Antibody Mutations Against a Gordonia DUF3263 Protein

The binder covers a mostly helical surface of a DUF3263 domain-containing protein from Gordonia. One part, near the start of the target's chain, presents aromatic rings and arginines along a helix and loop. The other is a later helix with small hydrophobic side chains among charged ones.

Target sequence: MVAFAQRWYRYGGGDPSDIMIEFGLSERDYFLRLRDALGDHQGLDPQTAADIAAVVARRLDELGPRTDGESLSRAASA

Starting antibody Fv: VH: EVKLEESGGGLVQPGGSMKLSCAASGFTFSSYWMDWVRQSPEKGLEWVAEIKTKSNNYATNYAESVKGRFTISRDDSRSVVYLQMNNLKPEDTGIYYCTGYLFKYWGQGTTLTVSS VL: DIVLTQSPASLAVSLGQRATISCRASESVSVLGIDLLNWFQQKAGQPPKFLIYAASKLQSGVPARFSGSGSGTDFSLIIHPVEEDDTAVYFCQQILKPPSTFGGGTKLEIK

Backbone model:
């Protein structure tokens, strides 16, 4: 997840279709897991981590609150 | 519709000062890094400055040619980005563009002329 | 700074033919397998218009006759078939290493 974010954060953090292909996750669940992974990641440059965290915050804000009944997606093609 | 509108350009003497503004609408302005890019016949397109978001503590970066003379700032409540330009030089002459949403959207530009 | 060198400086292409514009970077603009290179179109009296990102991905609303190719240091913008509306100057941009830099531009004319 962190390597994918390092590739794509300058372009907005990744398209939902690419996220589904790579991880089998919904857009929301990917960014929630990425947020947690950033908190634990060793060796990531602090400026890069801050930039990725800003992208995560934006993407989650654009999605709005999680509704009841939403769940993690499973990989469709991996 | 995303819209960026620059203002504040004009004619100024060398050593003078000018403040540019860029009003933004049609997107969540506070969530996006904002940049100024200038264009001249001599140097083409030249990145000038960036300002990041609250999540980045509003970190700023400047081109070496303007460092110490120019200050980028933003007002998220008004959706405006500014460029304060001090100690202006003839080589600062050009069209100044406000750009955002990761360089996807650009304003029409405002012209700065630094000449005696 | 990463220098982007575009060639040719200008070209004239017949309507319906192929235009190829080159951009060469002084060092790699790749990170983890992704090329951080953009292409813009600028028509007279207008700001740059975002066309292509990540070397080859089309921005939404850009016609499929535009394509990008290349990797690392050598990149191309390809327009096929060329239409009258394509008369413009085209710029490449790298966003990997601050300061972000632009190529010198390539003027496309329809003959």

Every structure and binding outcome here is a computed prediction rather than a measurement. Numbering runs sequentially along each chain. Binder residues are marked heavy-chain or light-chain, and the residues they touch are the target's. Each mutant is made from and compared with the reference, the best design so far.

1. Q: Heavy-chain Ser31, in CDR-H1, rests against target Arg58. What does Ser31Leu do to the interaction? A: It is predicted to tighten it, and this mutant becomes the reference. Leucine reaches target Ala57, Arg58 and Asp61, probably covering more of the helix's nonpolar surface. Heavy-chain Thr28 gains a hydrogen bond to Asp61, and heavy-chain Trp33 trades target Tyr9 for Ala54 and Val55.

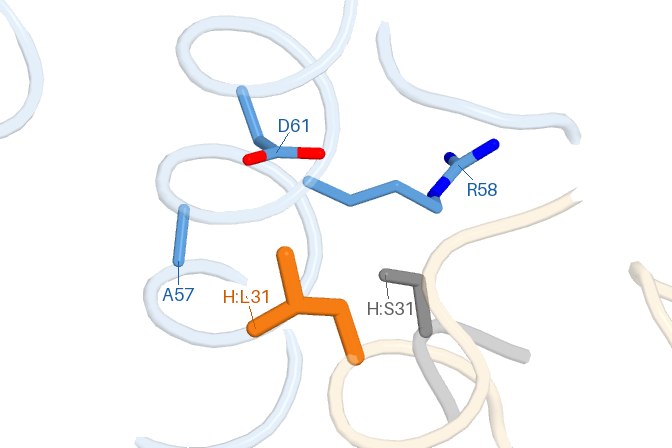
Heavy-chain Ser31Leu, with the old side chain gray, the new one orange, and target Ala57, Arg58 and Asp61 blue. Only one of the repeated predictions is pictured each time, with dashes for its possible hydrogen bonds; the text follows the consensus of the predictions, so the two can differ.

2. Q: Light-chain Tyr53, in the framework, lies against target Tyr11. Does the binder attach better after Tyr53Glu? A: No, it is predicted to attach far less well. No reliable bound structure emerges. A charged carboxylate is presumably a poor substitute for a ring beside Tyr11.

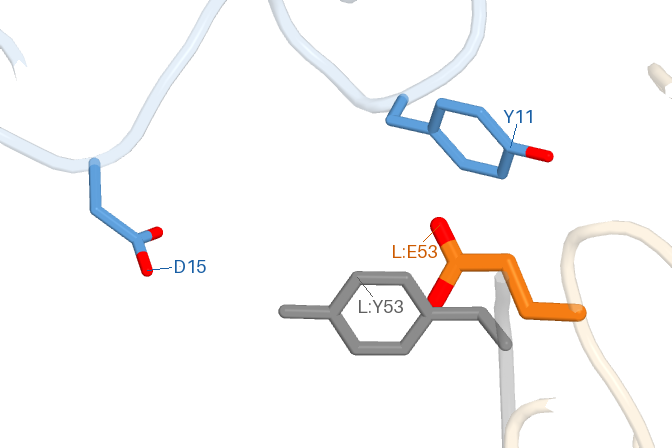
Light-chain Tyr53Glu with target Tyr11 and Asp15.

3. Q: Heavy-chain Thr28, in CDR-H1, touches and hydrogen-bonds to target Asp61, while heavy-chain Thr53, in CDR-H2, grazes Ala54. Does Thr28Asn/Thr53Trp damage the interface? A: Yes, predicted binding suffers. Asparagine keeps the hydrogen bond but loses the packing. The new tryptophan meets target Ala54 and Ala57, perhaps displacing heavy-chain Trp33, which leaves Ala54. Neither mutation can be blamed alone.

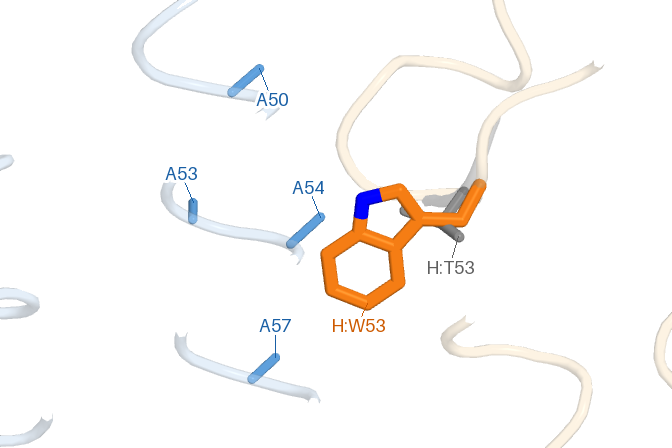
Heavy-chain Thr53Trp with target Ala50, Ala53, Ala54 and Ala57.

4. Q: Heavy-chain Leu31 covers target Ala57, Arg58 and Asp61. How does Leu31Tyr affect the interaction? A: It loosens the modelled interaction greatly. Tyrosine stays on Arg58 and hydrogen-bonds to Asp61 but misses Ala57. Heavy-chain Thr28 loses its bond to Asp61, and heavy-chain Trp33 loses Ala54 and Val55. The ring seems to fit this spot poorly.

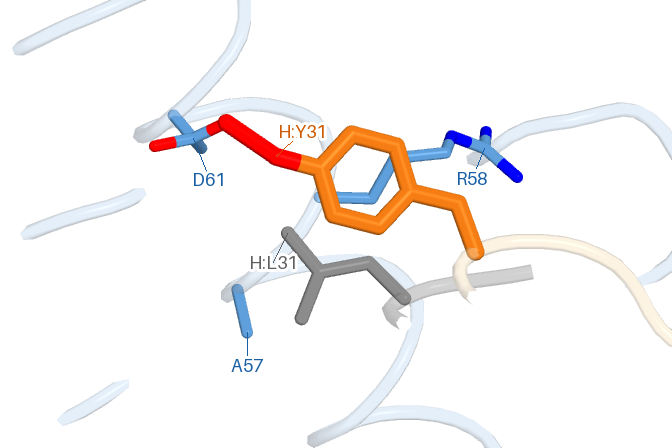
Heavy-chain Leu31Tyr with target Ala57, Arg58 and Asp61.

5. Q: Heavy-chain Thr28 hydrogen-bonds to target Asp61, and the backbone of light-chain Leu37, in CDR-L1, to Tyr11. Does Thr28Gly/Leu37Ile improve attachment? A: No, computed attachment is weaker. Glycine makes no lasting contact, and isoleucine only brushes Tyr11. The lost bonds may outweigh gains elsewhere, including a backbone hydrogen bond from light-chain Ile95 to Arg10, but each mutation's share is unknown.

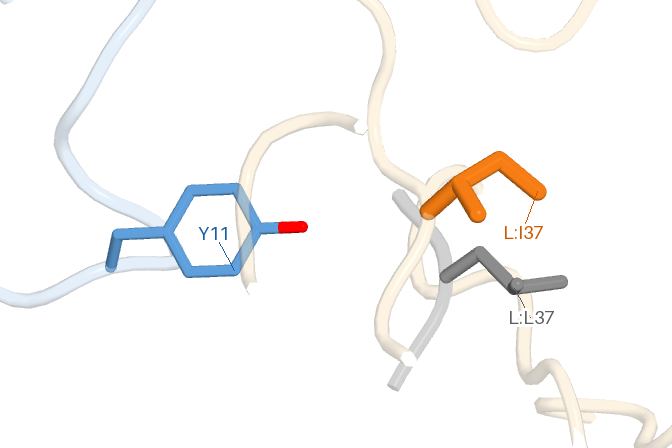
Light-chain Leu37Ile with target Tyr11.

6. Q: Heavy-chain Tyr101, in CDR-H3, leans on target Arg58 and hydrogen-bonds to it. Can you tell whether Tyr101Trp harms the interface? A: Binding is expected to hold about level, and the reference stays. Tryptophan touches target Gly12, Val55 and Arg58, while heavy-chain Leu102 leaves Tyr11. Broader packing plausibly offsets the lost contacts.

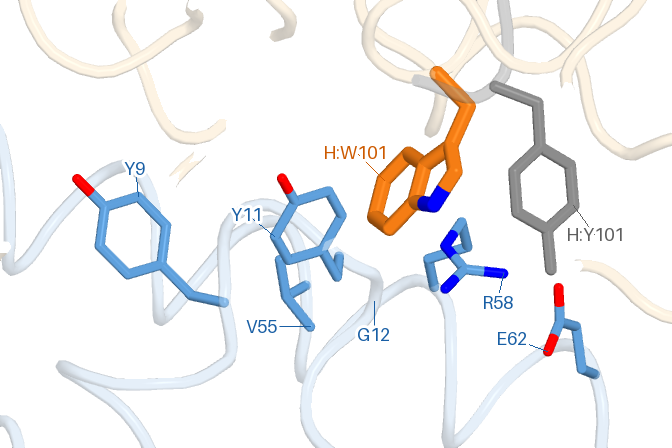
Heavy-chain Tyr101Trp with target residues including Gly12, Val55 and Arg58.

7. Q: Heavy-chain Trp33, in CDR-H1, lies across target Asp51, Ala54 and Val55. What does Trp33Arg do to the interaction? A: It is predicted to loosen it severely. The binder cannot be placed with confidence. Arginine could in principle pair with Asp51, but this patch apparently needs the broad, nonpolar ring.

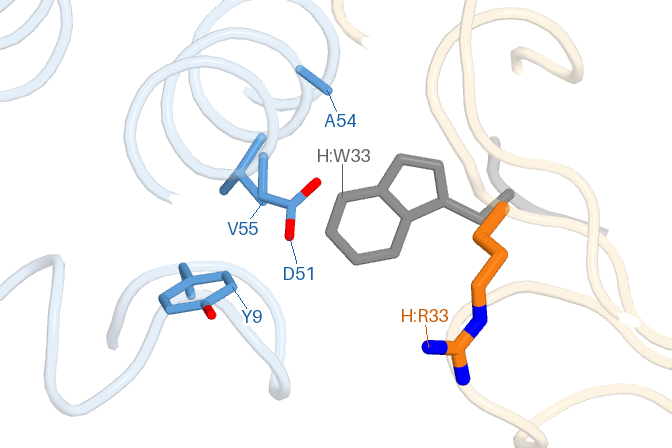
Heavy-chain Trp33Arg, laid onto the reference pose, with target Tyr9, Asp51, Ala54 and Val55.

8. Q: Return to light-chain Tyr53, against target Tyr11. Does the binder attach better with Tyr53Asn? A: No, predicted attachment is much poorer. The bound arrangement is again uncertain. Since asparagine is neutral, the missing ring explains both substitutions here better than charge does.

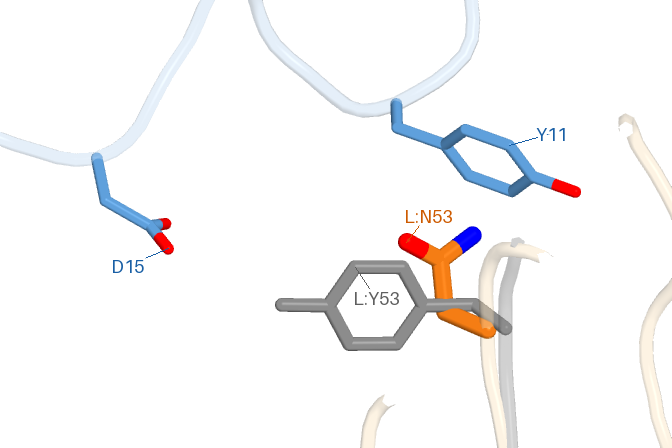
Light-chain Tyr53Asn, laid onto the reference pose, with target Tyr11 and Asp15.

9. Q: Heavy-chain Ser55, in CDR-H2, touches target Ala54. Does Ser55Arg damage the interface? A: Yes, binding is expected to suffer. Arginine contacts target Ala53 and Ala54 but forms no salt bridge, so the cost may come from placing an unpaired charge against alanines.

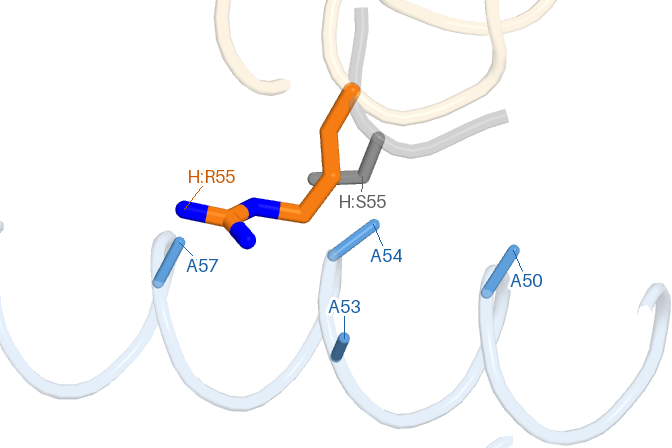
Heavy-chain Ser55Arg with target Ala50, Ala53, Ala54 and Ala57.

10. Q: Heavy-chain Leu102, in CDR-H3, sits against target Arg10 and Tyr11. What happens to the interaction with Leu102Pro? A: It tightens in the prediction, making this mutant the reference. Proline touches only Tyr11, while heavy-chain Tyr101 and light-chain Ile95 take up Arg10, and light-chain Leu37 loses its backbone bond to Tyr11. Proline's rigidity may hold the loop in a useful shape.

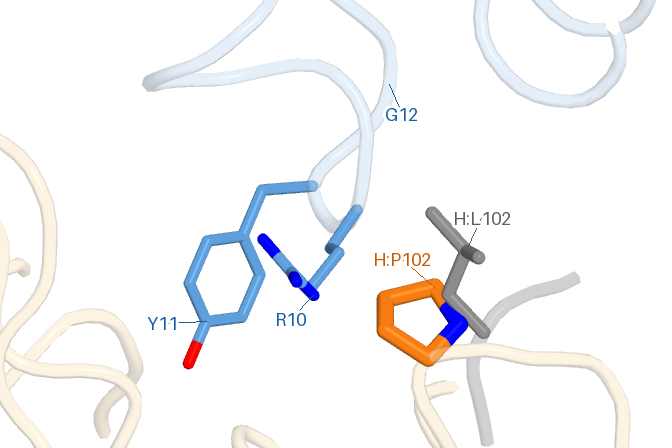
Heavy-chain Leu102Pro with target Arg10, Tyr11 and Gly12.

11. Q: Light-chain Tyr53 still flanks target Tyr11. Could you say whether Tyr53Phe improves attachment? A: Modelled attachment is about as before, so the reference keeps tyrosine. Phenylalanine preserves the packing against Tyr11, suggesting that the ring matters much more than the hydroxyl.

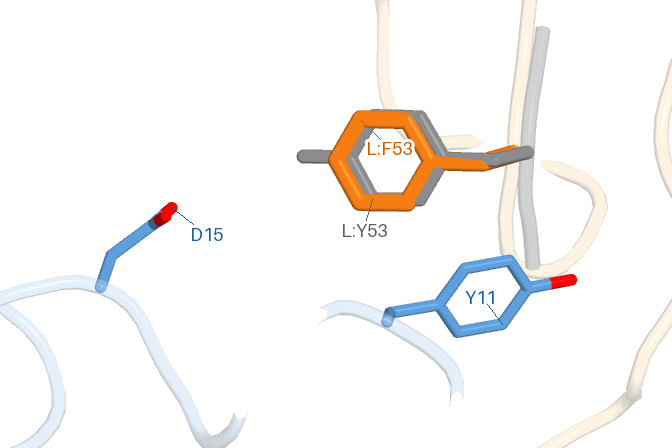
Light-chain Tyr53Phe with target Tyr11 and Asp15.

12. Q: Light-chain Asn38, in CDR-L1, both touches and hydrogen-bonds to target Tyr11. Does Asn38Met harm the interface? A: Yes, predicted binding suffers badly. There is no trustworthy complex to inspect. Methionine is longer and lacks the amide, so it probably deprives Tyr11 of a closely fitted polar partner.

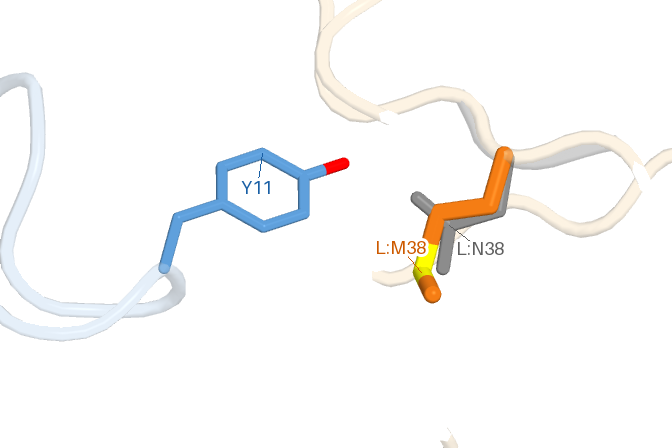
Light-chain Asn38Met, laid onto the reference pose, with target Tyr11.

13. Q: Heavy-chain Tyr32, in CDR-H1, rests on target Arg58 and hydrogen-bonds to Glu62, while light-chain Val31, in CDR-L1, scarcely reaches Arg10. What does Tyr32Glu/Val31Gln do to the interaction? A: It tightens the computed interaction, and both mutations enter the reference. Glutamate forms a salt bridge with Arg58, despite the nearby negative charge of Glu62, and glutamine hydrogen-bonds to Arg10. Light-chain Lys57 gains a salt bridge to Asp18, and light-chain Leu37 regains its bond to Tyr11, though light-chain Leu32 loses a backbone bond to Arg7. Polar partners likely suit Arg58 and Arg10, but the credit belongs to the pair.

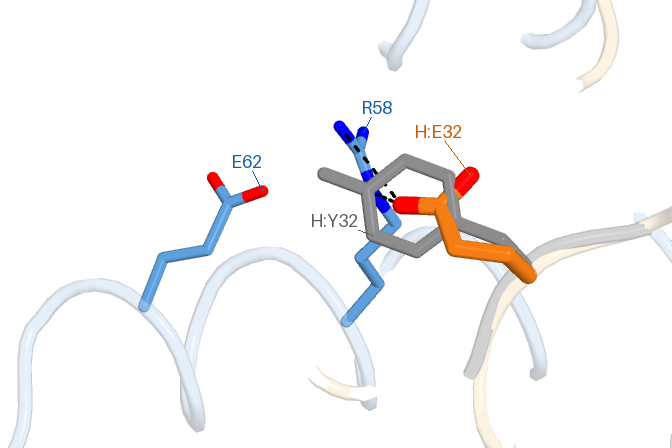
Heavy-chain Tyr32Glu with target Arg58 and Glu62.

14. Q: Light-chain Ile34, in CDR-L1, nestles against target Arg7 and Trp8. Does the binder attach better after Ile34Phe? A: No, it is expected to attach less well. Phenylalanine keeps those contacts and adds Tyr11, but light-chain Leu37 loses its bond to Tyr11, and heavy-chain Thr28 its packing against Asp61. The extra bulk may shift the fit.

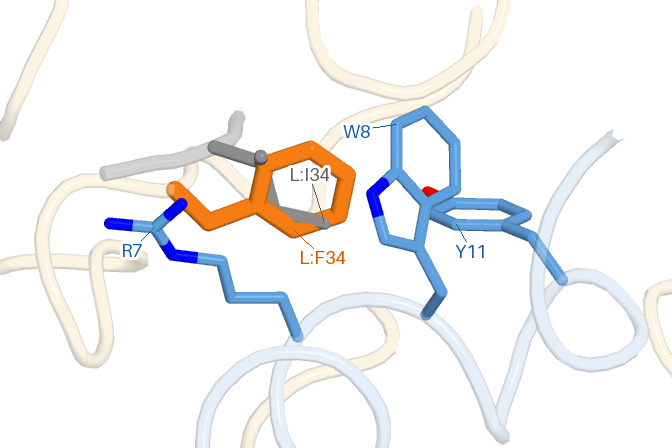
Light-chain Ile34Phe with target Arg7, Trp8 and Tyr11.

15. Q: Heavy-chain Leu31 spans target Ala57, Arg58 and Asp61, and heavy-chain Tyr101 now rests on Arg10. Does Leu31Tyr/Tyr101Asp damage the interface? A: Yes, modelled binding suffers greatly. Tyrosine again misses Ala57, and aspartate only skims Arg58. Heavy-chain Thr28 lets go of Asp61, and heavy-chain Glu32 loses its packing against Arg58. Leu31Tyr was very costly alone, so it probably contributes here.

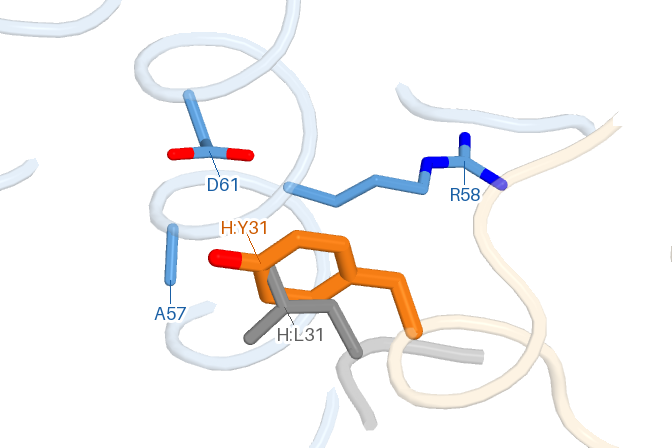
Heavy-chain Leu31Tyr with target Ala57, Arg58 and Asp61.

16. Q: With heavy-chain Leu31 on target Ala57, Arg58 and Asp61, what does Leu31Ile do to the interaction? A: It is predicted to loosen it sharply. Isoleucine keeps Arg58 and Asp61 but, like serine and tyrosine, misses Ala57. Shape appears decisive, since isoleucine matches leucine in size but branches closer to the backbone.

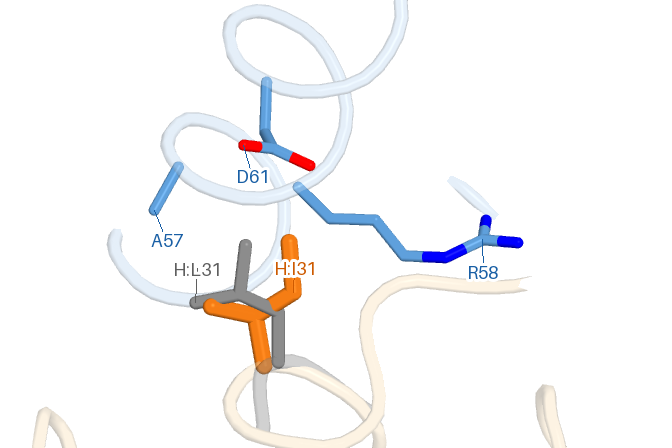
Heavy-chain Leu31Ile with target Ala57, Arg58 and Asp61.

17. Q: Heavy-chain Tyr101 lies against target Arg10. Does Tyr101Asp by itself improve attachment? A: No, predicted attachment weakens. Aspartate finds no stable contact, despite the target's arginines. Since tryptophan was tolerated, this position seems to need the reach and surface of a large side chain.

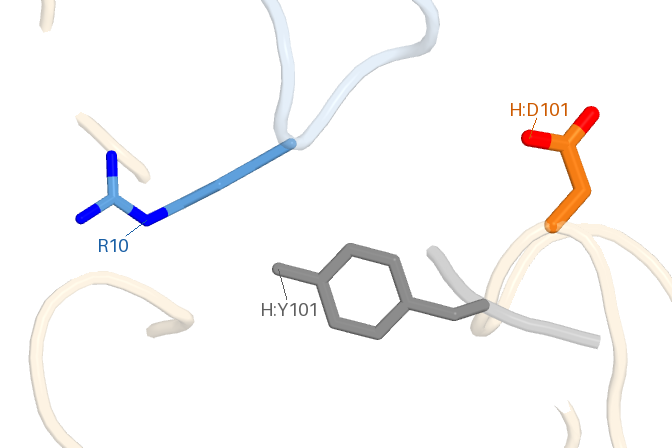
Heavy-chain Tyr101Asp with target Arg10.

The best design overall is mutant 13, carrying heavy-chain Ser31Leu/Tyr32Glu/Leu102Pro and light-chain Val31Gln. It is predicted to bind far better than the start, and its interface is modelled with confidence.

Final sequence: VH: EVKLEESGGGLVQPGGSMKLSCAASGFTFSLEWMDWVRQSPEKGLEWVAEIKTKSNNYATNYAESVKGRFTISRDDSRSVVYLQMNNLKPEDTGIYYCTGYPFKYWGQGTTLTVSS VL: DIVLTQSPASLAVSLGQRATISCRASESVSQLGIDLLNWFQQKAGQPPKFLIYAASKLQSGVPARFSGSGSGTDFSLIIHPVEEDDTAVYFCQQILKPPSTFGGGTKLEIK

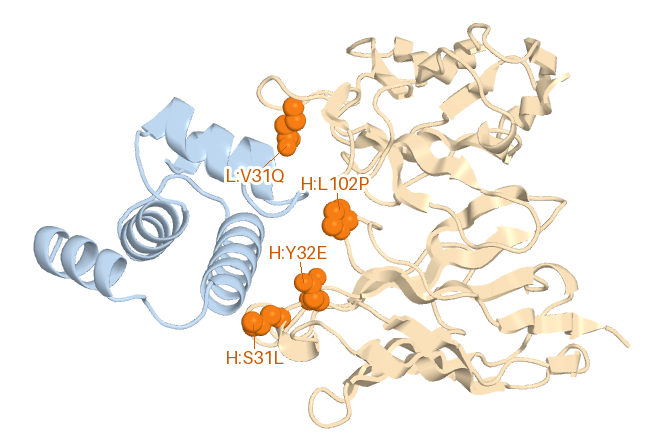
The final complex, with the target pale blue, the binder pale orange, and side chains that differ from the start as orange spheres.

What, then, does this target want? Around target Tyr11, the predictions favor an aromatic ring at light-chain 53, a hydrogen-bonding asparagine at light-chain 38, proline at heavy-chain 102 and a large aromatic at heavy-chain 101. Along the target helix from Asp51 to Glu62, they favor leucine at heavy-chain 31 and tryptophan at heavy-chain 33. Glutamate at heavy-chain 32 and glutamine at light-chain 31, tested only together, partner Arg58 and Arg10. Heavy-chain Thr28 bonds to Asp61, and the unvaried heavy-chain Lys52 and Asn56 hold Asp51.

The predictions argue against replacing the rings at light-chain 53, heavy-chain 33 or heavy-chain 101 with polar or charged side chains, and against arginine at heavy-chain 55 or phenylalanine at light-chain 34. At heavy-chain 31, they disfavor even leucine's close relative, isoleucine.